# Side-chain swaps in an antibody Fv against a Pseudomonas DUF1652 protein

The target was a DUF1652 domain-containing protein from Pseudomonas: MPDTPATPAQHCTIDYLQDTLFGANPLSCECQARITQHGECVTLRILSPWPETLAKAHTLTIKAEGRTYHGVLLEAQASGADELVLAVERQPQRPGAIDH

The starting Fv, numbered sequentially along each chain, was: VH: EVQLVQSGAEVKKPGESLKISCKGSGYTFTRHLLGWVRQMPGKGLEWMGIIRPRDSEIRYSPSFQGQVTISADKSITTAYLQWSSLKASDTAMYYCARRRLGLRHVVFDLWGQGTLVTVSS VL: DIVMTQTPLSSPVTLGQPASISCRSSQSLVDDYGINALSWLQQRPGQPPRLLIYEASTRDSGVPDRFSGSGAGTDFTLKISRVEAEDVGVYYCMQALGETITFGGGTKVEIK

Predicted complex (target, then binder):
Amino acid sequence: MPDTPATPAQHCTIDYLQDTLFGANPLSCECQARITQHGECVTLRILSPWPETLAKAHTLTIKAEGRTYHGVLLEAQASGADELVLAVERQPQRPGAIDH
Amino acid sequence: EVQLVQSGAEVKKPGESLKISCKGSGYTFTRHLLGWVRQMPGKGLEWMGIIRPRDSEIRYSPSFQGQVTISADKSITTAYLQWSSLKASDTAMYYCARRRLGLRHVVFDLWGQGTLVTVSS
Amino acid sequence: DIVMTQTPLSSPVTLGQPASISCRSSQSLVDDYGINALSWLQQRPGQPPRLLIYEASTRDSGVPDRFSGSGAGTDFTLKISRVEAEDVGVYYCMQALGETITFGGGTKVEIK
């Protein structure tokens, strides 16, 4: 489904687990991203620069403008040098869980 | 029903090629990693390597580097282990195992039923 | 490589009695966050391995509480508080510190 108007980029804090072959490392970054949501899927279109490890994240907690999205990374694709697109499946946050 | 289902037993001769499979179902295949483990007859377990199916990043155990090829086809939720030229010493049970999400170290929380490979003259 | 040594090789046990299995590593398995990279697996006769314990002492979901893991660093123990007939099989420790994975030689638990 094509997006007709551009969603404005927002400042985001992203806490994520780097998913290496031999374990998960907790990391954090700040970036500018366009966030859209279609049902249970959240799409982040992240403007350069971004950390190389972000595309290999397992789970993410994304904070932008008072909203929080928590979920599992389904796919990451760089679109040229200027944009990283993340597809995130939202997961419910459990009471008492670490909120990132 | 979350499971790993492996291809059936194989009887081969030395020098033949072989590709065995491990199909994941009941979970999101690309969120997890898979390892391969060998068990020679009457012996213990040996780790062979691990693959991340999302991008096909692979690491082999030093003992198996160059001896086998690990691969995955995420579109059919399947990982593979293959030999270009089997030896009699490749006779063993081969397991695939899924790595648990989110832990700092590898933990295999789901195991396939195993594929018996017999290589004899 | 980290060498994992299990004792005993065989543990014949009377039904309802405890069993204790030892695993010793050639190097410390604790990471910089205090986590021990040690799992215990059960392999019943004719079956694939099954995860029992990870991170030395955390029981996997669905594993009966008669199984417990303890220890840290280089010395680890799996205990079965009251052995049942279904507990027959071979038990393996597994280390996953760093970028290598090695297994102990196994301990066979059997009913006498």

All structures and binding outcomes described here were predicted by computation, and none was measured in an experiment.

## The heavy-chain loops across the site

The first mutant combined heavy R52H, R99K and L103I, and by the model it was less likely to bind than the starting design. Originally, heavy Arg52 hydrogen-bonded to the backbone of target Asp19, while heavy Arg99 formed a salt bridge with that aspartate and bonded to the backbone of target Thr20 and Leu21. Heavy Leu103 shared a backbone hydrogen bond with target Ala24. The mutant could not be placed reliably, so the fate of these bonds was unknown.

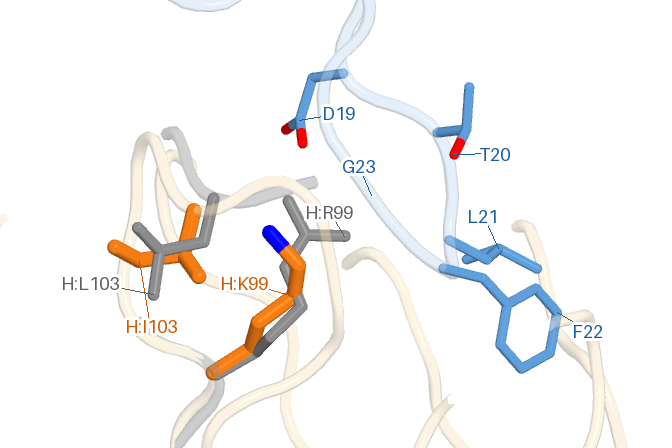
Heavy R99K and L103I laid onto the earlier design's pose, with old side chains in gray, new ones in orange and target Asp19 through Gly23 in blue. Here and below, any dashes link polar atoms that lie close in one sampled model; a bond that most other predictions lack is treated as absent in the text.

Heavy L33Y, R104L and V106T together were expected to hurt greatly. Heavy Leu33 and Val106 had rested against target Leu21 and Phe22 respectively, whereas heavy Arg104 only grazed the surface. No dependable pose emerged. A bulky tyrosine or a polar threonine may have suited this hydrophobic patch poorly, and the starting design remained the running best.

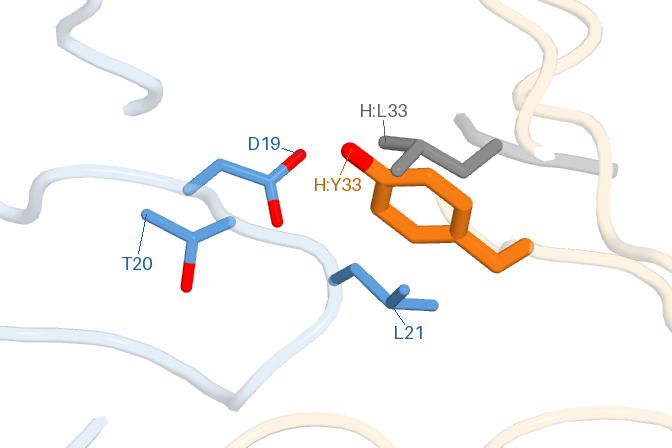
Heavy L33Y beside target Asp19, Thr20 and Leu21.

Replacing three arginines through heavy R31H, R52H and R54F was expected to help, and this mutant became the running best. Heavy Arg31 had lain against target Val72; the histidine instead met target His58 and Leu73 and hydrogen-bonded to the latter's backbone. Heavy His52 preserved the bond to the target Asp19 backbone and also touched target Lys56. Heavy Phe54 exchanged hydrogen bonds to the backbone of target Lys56 and Ala57 for packing against Ala55 and Lys56.

Elsewhere, heavy Arg99 lost its salt bridge but bonded to the target Gly23 backbone, and the heavy Gly102 backbone bonded to target Asp19. Heavy Leu33 reached target Thr20, while heavy Ile50 left target Leu21. Rings may have fitted better than flexible, positive side chains near a target lysine, although no single swap could be credited.

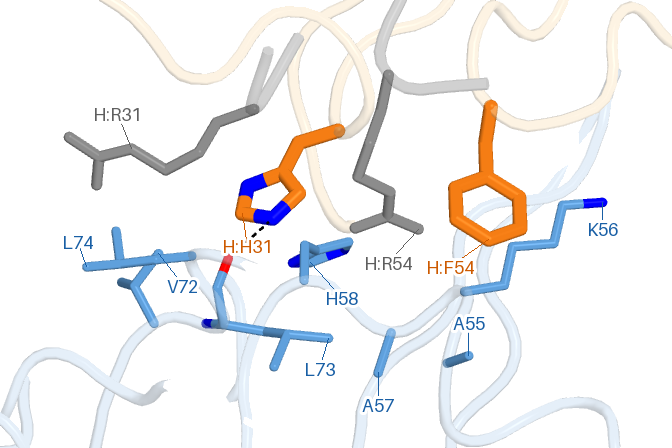
Heavy R31H and R54F with target Ala55 through His58 and Val72 through Leu74.

## CDR-H2 and the surroundings of target Leu21 and Phe22

With heavy H52M and L101P and light E99I, the Fv was far less likely to bind, by the model. In the running best, heavy His52 bonded to target Asp19, heavy Leu101 leaned on target His58, and light Glu99 lay against target Phe22. The mutant's position was uncertain. Methionine cannot donate histidine's side-chain hydrogen bond, and proline restricts a loop's backbone, so either might have contributed.

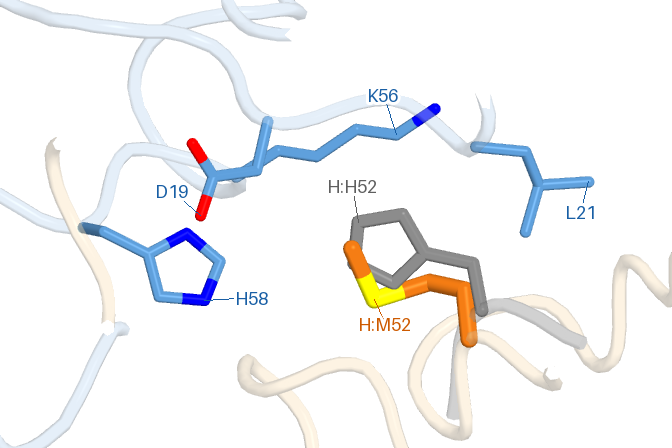
Heavy H52M among target Asp19, Leu21, Lys56 and His58.

The combination of heavy L33I, H52M and E57F was expected to hurt badly. Heavy Leu33 had touched target Thr20 and Leu21, and heavy Glu57 had also touched that leucine, but no trustworthy new contacts were obtained. The recurrence of H52M cast suspicion on the loss of histidine's hydrogen bond without isolating it.

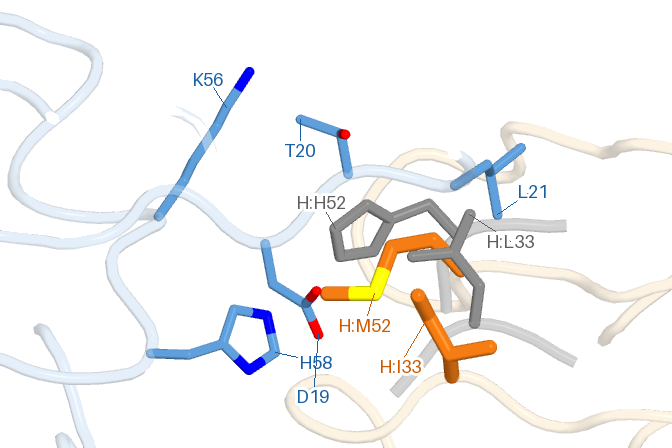
Heavy L33I and H52M near target Asp19, Thr20, Leu21 and Lys56.

Light E99M alone left predicted binding about the same and was not carried forward. The glutamate had packed against target Phe22, whereas methionine only brushed the ring. That contact therefore seemed to contribute little, and a more hydrophobic side chain brought no evident advantage.

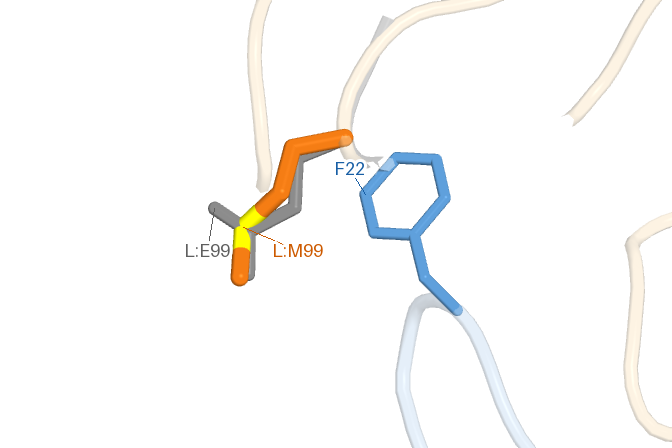
Light E99M next to target Phe22.

The single swap heavy F54L made binding far less likely, by the model. Phenylalanine had covered target Ala55 and Lys56, and with leucine no convincing complex was found. Since both residues are hydrophobic, the result suggested that shape mattered: a broad, flat ring can lie along a lysine's hydrocarbon stem in a way that a shorter, branched side chain may not.

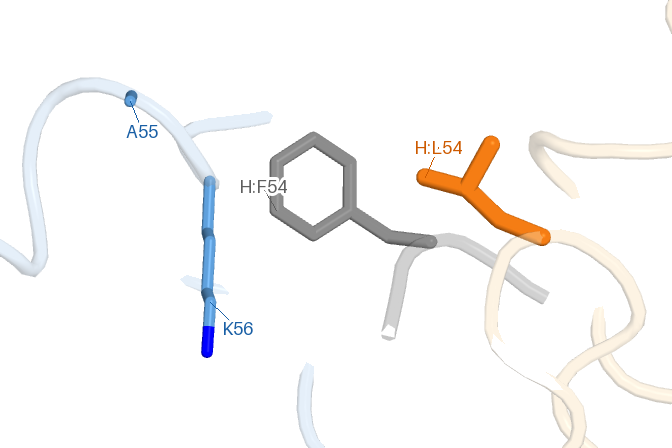
Heavy F54L beside target Ala55 and Lys56.

Heavy I58F and G102A with light E99Q were expected neither to help nor to hurt, and the running best stood. Heavy position 58 stayed at the fringe of target Leu21, and light Gln99 lay against target Phe22 as glutamate had. Heavy Ala102 retained the backbone hydrogen bond to target Asp19, which suggested that there was room for a methyl group.

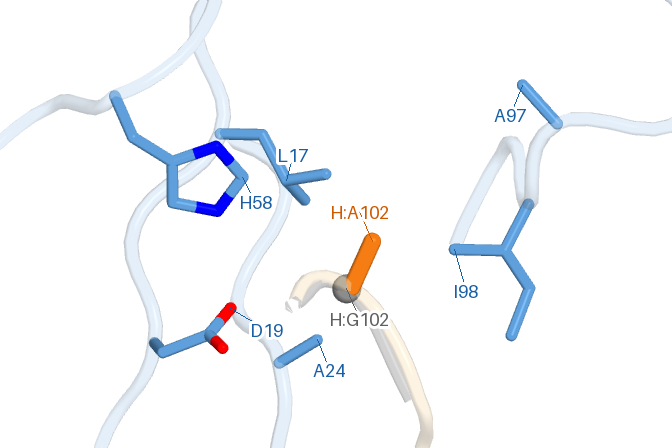
Heavy G102A with target Leu17, Asp19, Ala24 and His58.

Pairing heavy T28R with heavy E57F was expected to hurt severely. Heavy Thr28 had only skimmed target Leu73 and Leu74, while heavy Glu57 sat against target Leu21. The model could not settle on a pose. A charge beside the leucines or excess bulk at heavy position 57 were both plausible causes; E57F had now appeared in two poor mutants, but never alone.

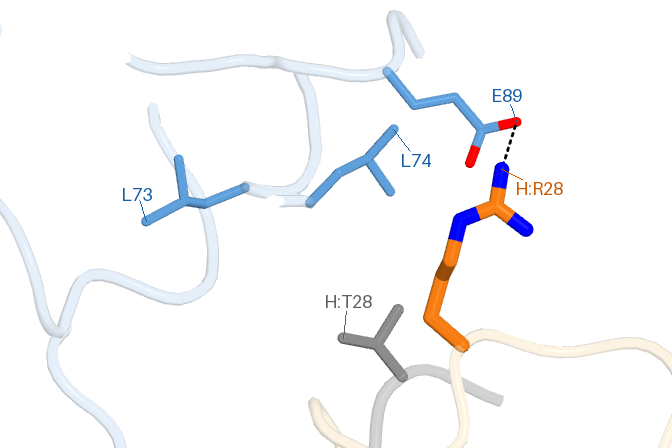
Heavy T28R near target Leu73, Leu74 and Glu89.

## CDR-H3 and the neighboring loops

Made by itself, heavy R99K was expected to help, and it joined the running best. The arginine had hydrogen-bonded to the backbone of target Thr20, Leu21 and Gly23. Lysine kept only the Gly23 bond, still packed against target Phe22 and Gly23, and restored the salt bridge to target Asp19. Heavy Ile50 also regained target Leu21. The charge pair apparently outweighed the lost bonds. This swap had also been part of the unfavorable first mutant, a reminder that a group's outcome need not apply to each member.

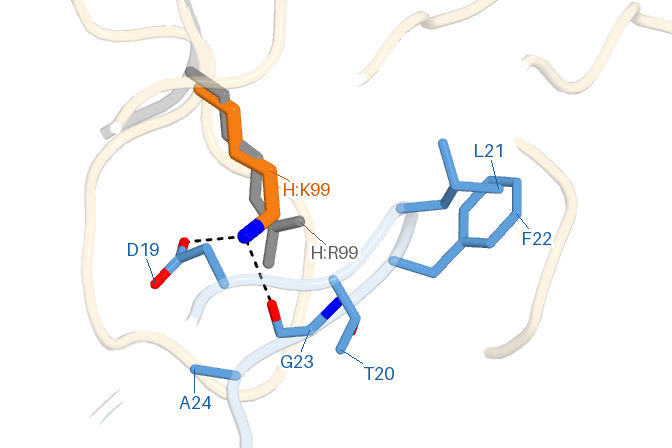
Heavy R99K along target Asp19 through Ala24.

A mutant carrying heavy L103I and light V30L was less likely to bind, by the model. Heavy Ile103 lost the backbone hydrogen bond that leucine had made with target Ala24 and stayed only loosely near the surface. Heavy Lys99 also lost its packing against target Phe22 and Gly23 and its bond to Gly23. Light position 30 had no persistent target contact in either form, which pointed toward the heavy swap.

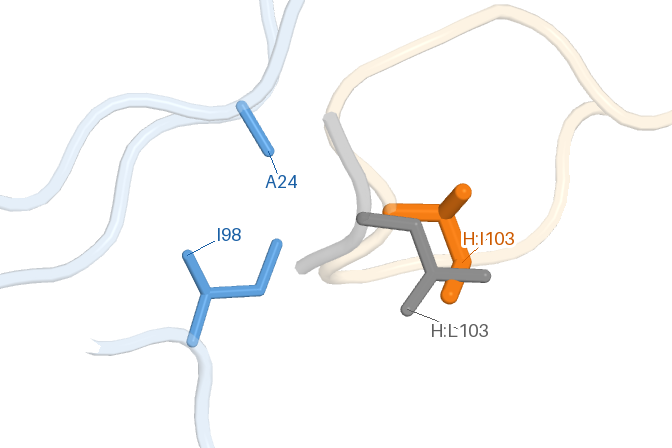
Heavy L103I with target Ala24 and Ile98.

By the model, heavy I50V and F54L with light E99R left the Fv far less likely to bind. Heavy Ile50 had contacted target Leu21 and Phe22, heavy Phe54 had covered target Ala55 and Lys56, and light Glu99 had flanked target Phe22. The new arrangement could not be resolved. F54L had already been very damaging alone and could have accounted for the result.

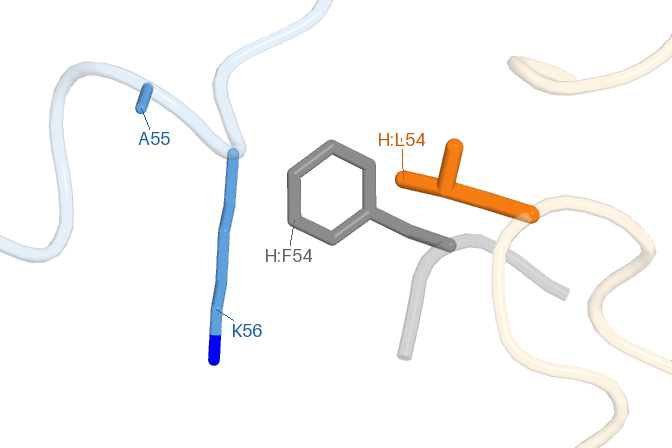
Heavy F54L with target Ala55 and Lys56.

Heavy F54K and light T100W were together expected to hurt a great deal. They removed the ring lying on target Ala55 and Lys56 and enlarged a light-chain residue that had scarcely reached target Phe22. No credible pose remained. Loss of the ring or crowding by tryptophan may have been responsible; positive charge alone was a weaker explanation, since the starting design had accommodated heavy Arg54.

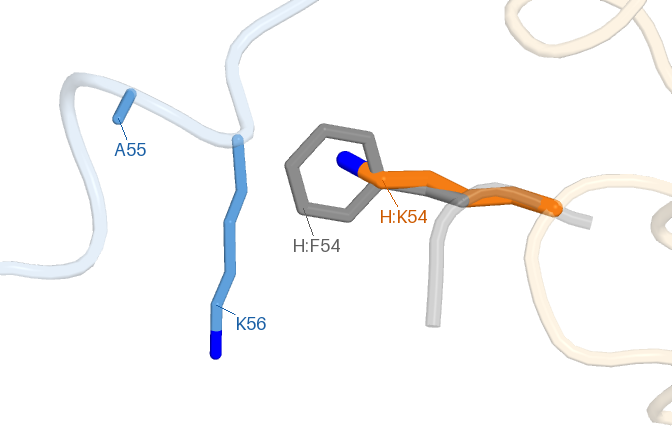
Heavy F54K near target Ala55 and Lys56.

When heavy I50V and L101Q were combined with light E99V, modelled binding became far less likely. Heavy Leu101 had rested on target Asp19 and His58, and the other two residues had bordered target Phe22. Shortening heavy Ile50 and making heavy position 101 polar could each have weakened packing, but the mutant's placement was too uncertain to tell.

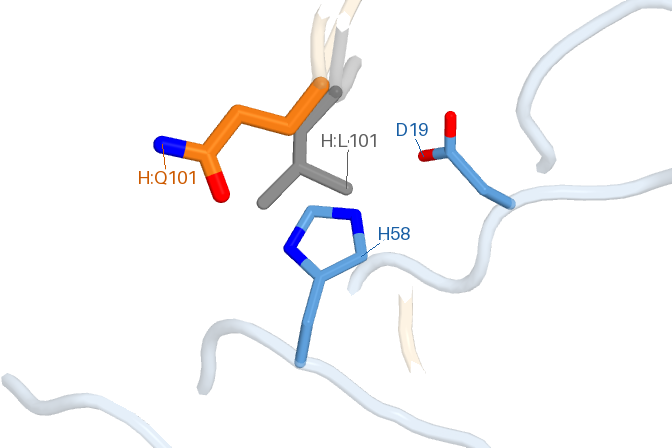
Heavy L101Q laid onto the earlier design's pose, beside target Asp19 and His58.

On its own, heavy L103I was expected to hurt. The backbone hydrogen bond to target Ala24 again disappeared, heavy Lys99 ceased to pack against target Phe22 and Gly23, and heavy Ile50 lost target Leu21. Isoleucine branches closer to the main chain than leucine does, and this probably shifted the loop. Even a backbone contact could thus depend on the side chain.

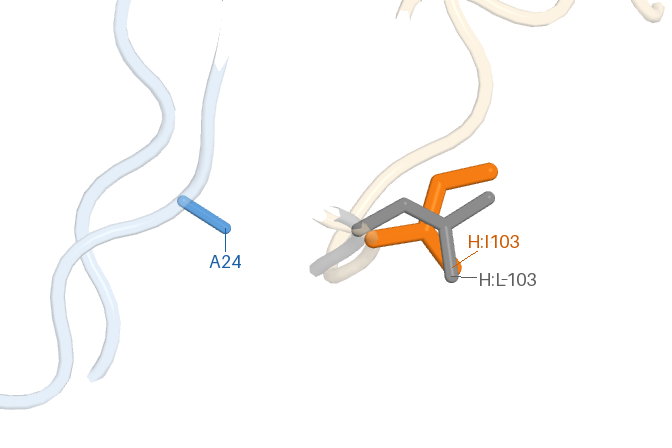
Heavy L103I next to target Ala24.

Predicted binding was essentially unchanged by heavy R104T, which was not retained. Arginine and threonine both made only glancing contact with target Phe22 and Gly23, so neither length nor charge appeared important at this position.

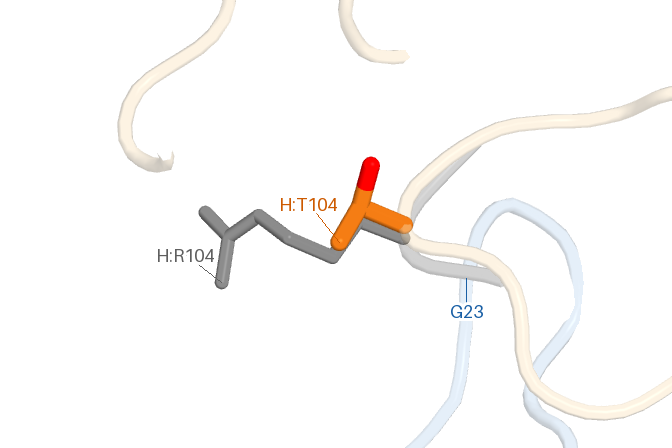
Heavy R104T near target Gly23.

## Hydrophobic contacts of CDR-H1 and CDR-H3

Heavy T28I with heavy L33P made the Fv more likely to bind, by the model, and both swaps entered the running best. Where threonine had hardly reached target Leu73, heavy Ile28 settled against target Leu74, a natural hydrophobic partner. Heavy Pro33 kept leucine's contact with target Leu21 but gave up those with Asp19 and Thr20. Meanwhile, heavy His52 gained packing against target Thr20, and heavy Lys99 against target Leu21. The compact proline may have let its neighbors approach, though the two swaps were not separated.

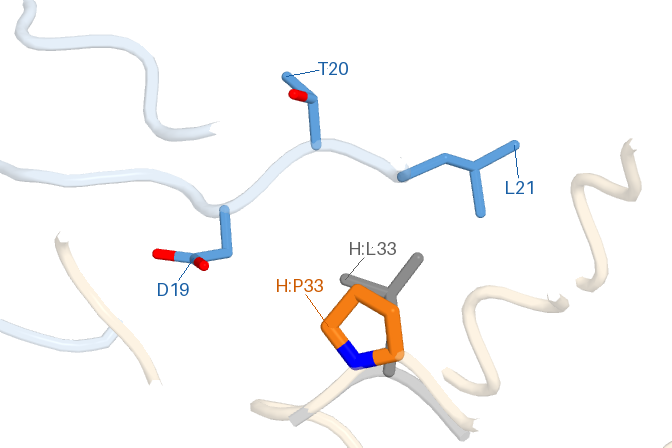
Heavy L33P beside target Asp19, Thr20 and Leu21.

The pair heavy L101I and L103F was expected to hurt and was not kept. Heavy Ile101 still lay against target Asp19 and His58, and heavy Phe103 preserved the backbone hydrogen bond with target Ala24. The contacts therefore did not explain the decline.

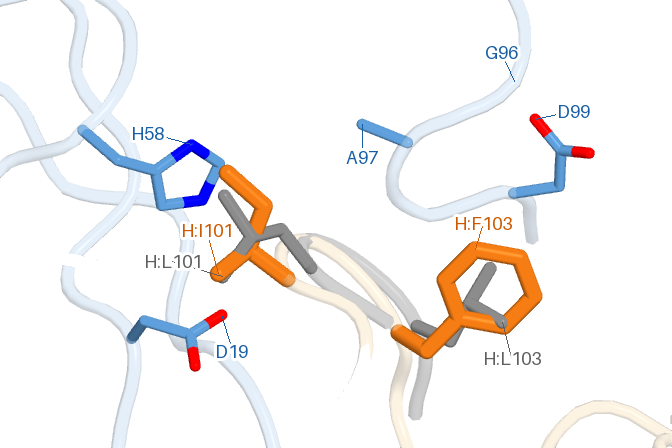
Heavy L101I and L103F with target Asp19, His58, Gly96, Ala97 and Asp99.

## The interface as a whole

The best design overall carried heavy T28I, R31H, L33P, R52H, R54F and R99K, with the light chain unchanged. Its interface was confidently predicted, and by the model it was far more likely to bind than the starting Fv.

Its sequence was: VH: EVQLVQSGAEVKKPGESLKISCKGSGYIFTHHPLGWVRQMPGKGLEWMGIIHPFDSEIRYSPSFQGQVTISADKSITTAYLQWSSLKASDTAMYYCARKRLGLRHVVFDLWGQGTLVTVSS VL: DIVMTQTPLSSPVTLGQPASISCRSSQSLVDDYGINALSWLQQRPGQPPRLLIYEASTRDSGVPDRFSGSGAGTDFTLKISRVEAEDVGVYYCMQALGETITFGGGTKVEIK

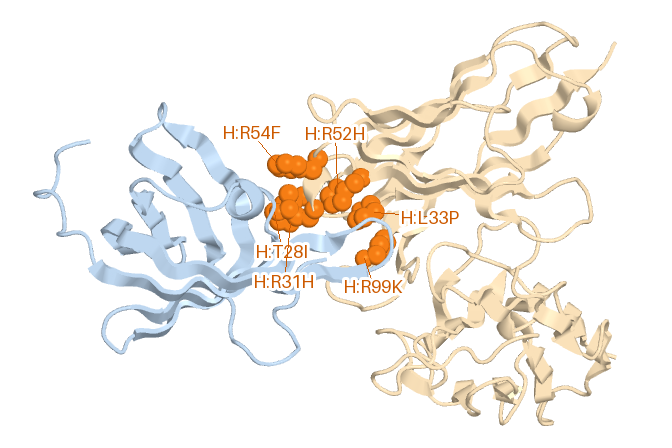
The whole final complex, with the target in pale blue, the binder in pale orange and the side chains that differ from the start as orange spheres.

The predictions favored a binder that engaged target Asp19 through Ala24 with both polar bonds and packing. Lysine was preferred to arginine at heavy position 99, where it paired with target Asp19. Heavy His52 and the backbones of heavy Gly102 and Leu103 supplied hydrogen bonds along the same stretch. Target Leu21 and Phe22 were surrounded by heavy Pro33, Trp47, Ile50, Glu57, Arg59 and Val106, although these residues were not tested individually.

Beside this core, the predictions favored an aromatic ring at heavy position 54 against target Lys56. The best design also placed heavy His31 and Leu101 against target His58 and a hydrophobic heavy Ile28 against target Leu74, choices supported only by combined swaps. Heavy positions 58 and 104 and light position 99 tolerated some change without benefit.

The clearest swaps to avoid were heavy F54L and L103I, each expected to hurt on its own. Heavy H52M, E57F and I50V, and replacements of heavy Leu101, appeared only in unfavorable combinations and so warranted caution on weaker evidence.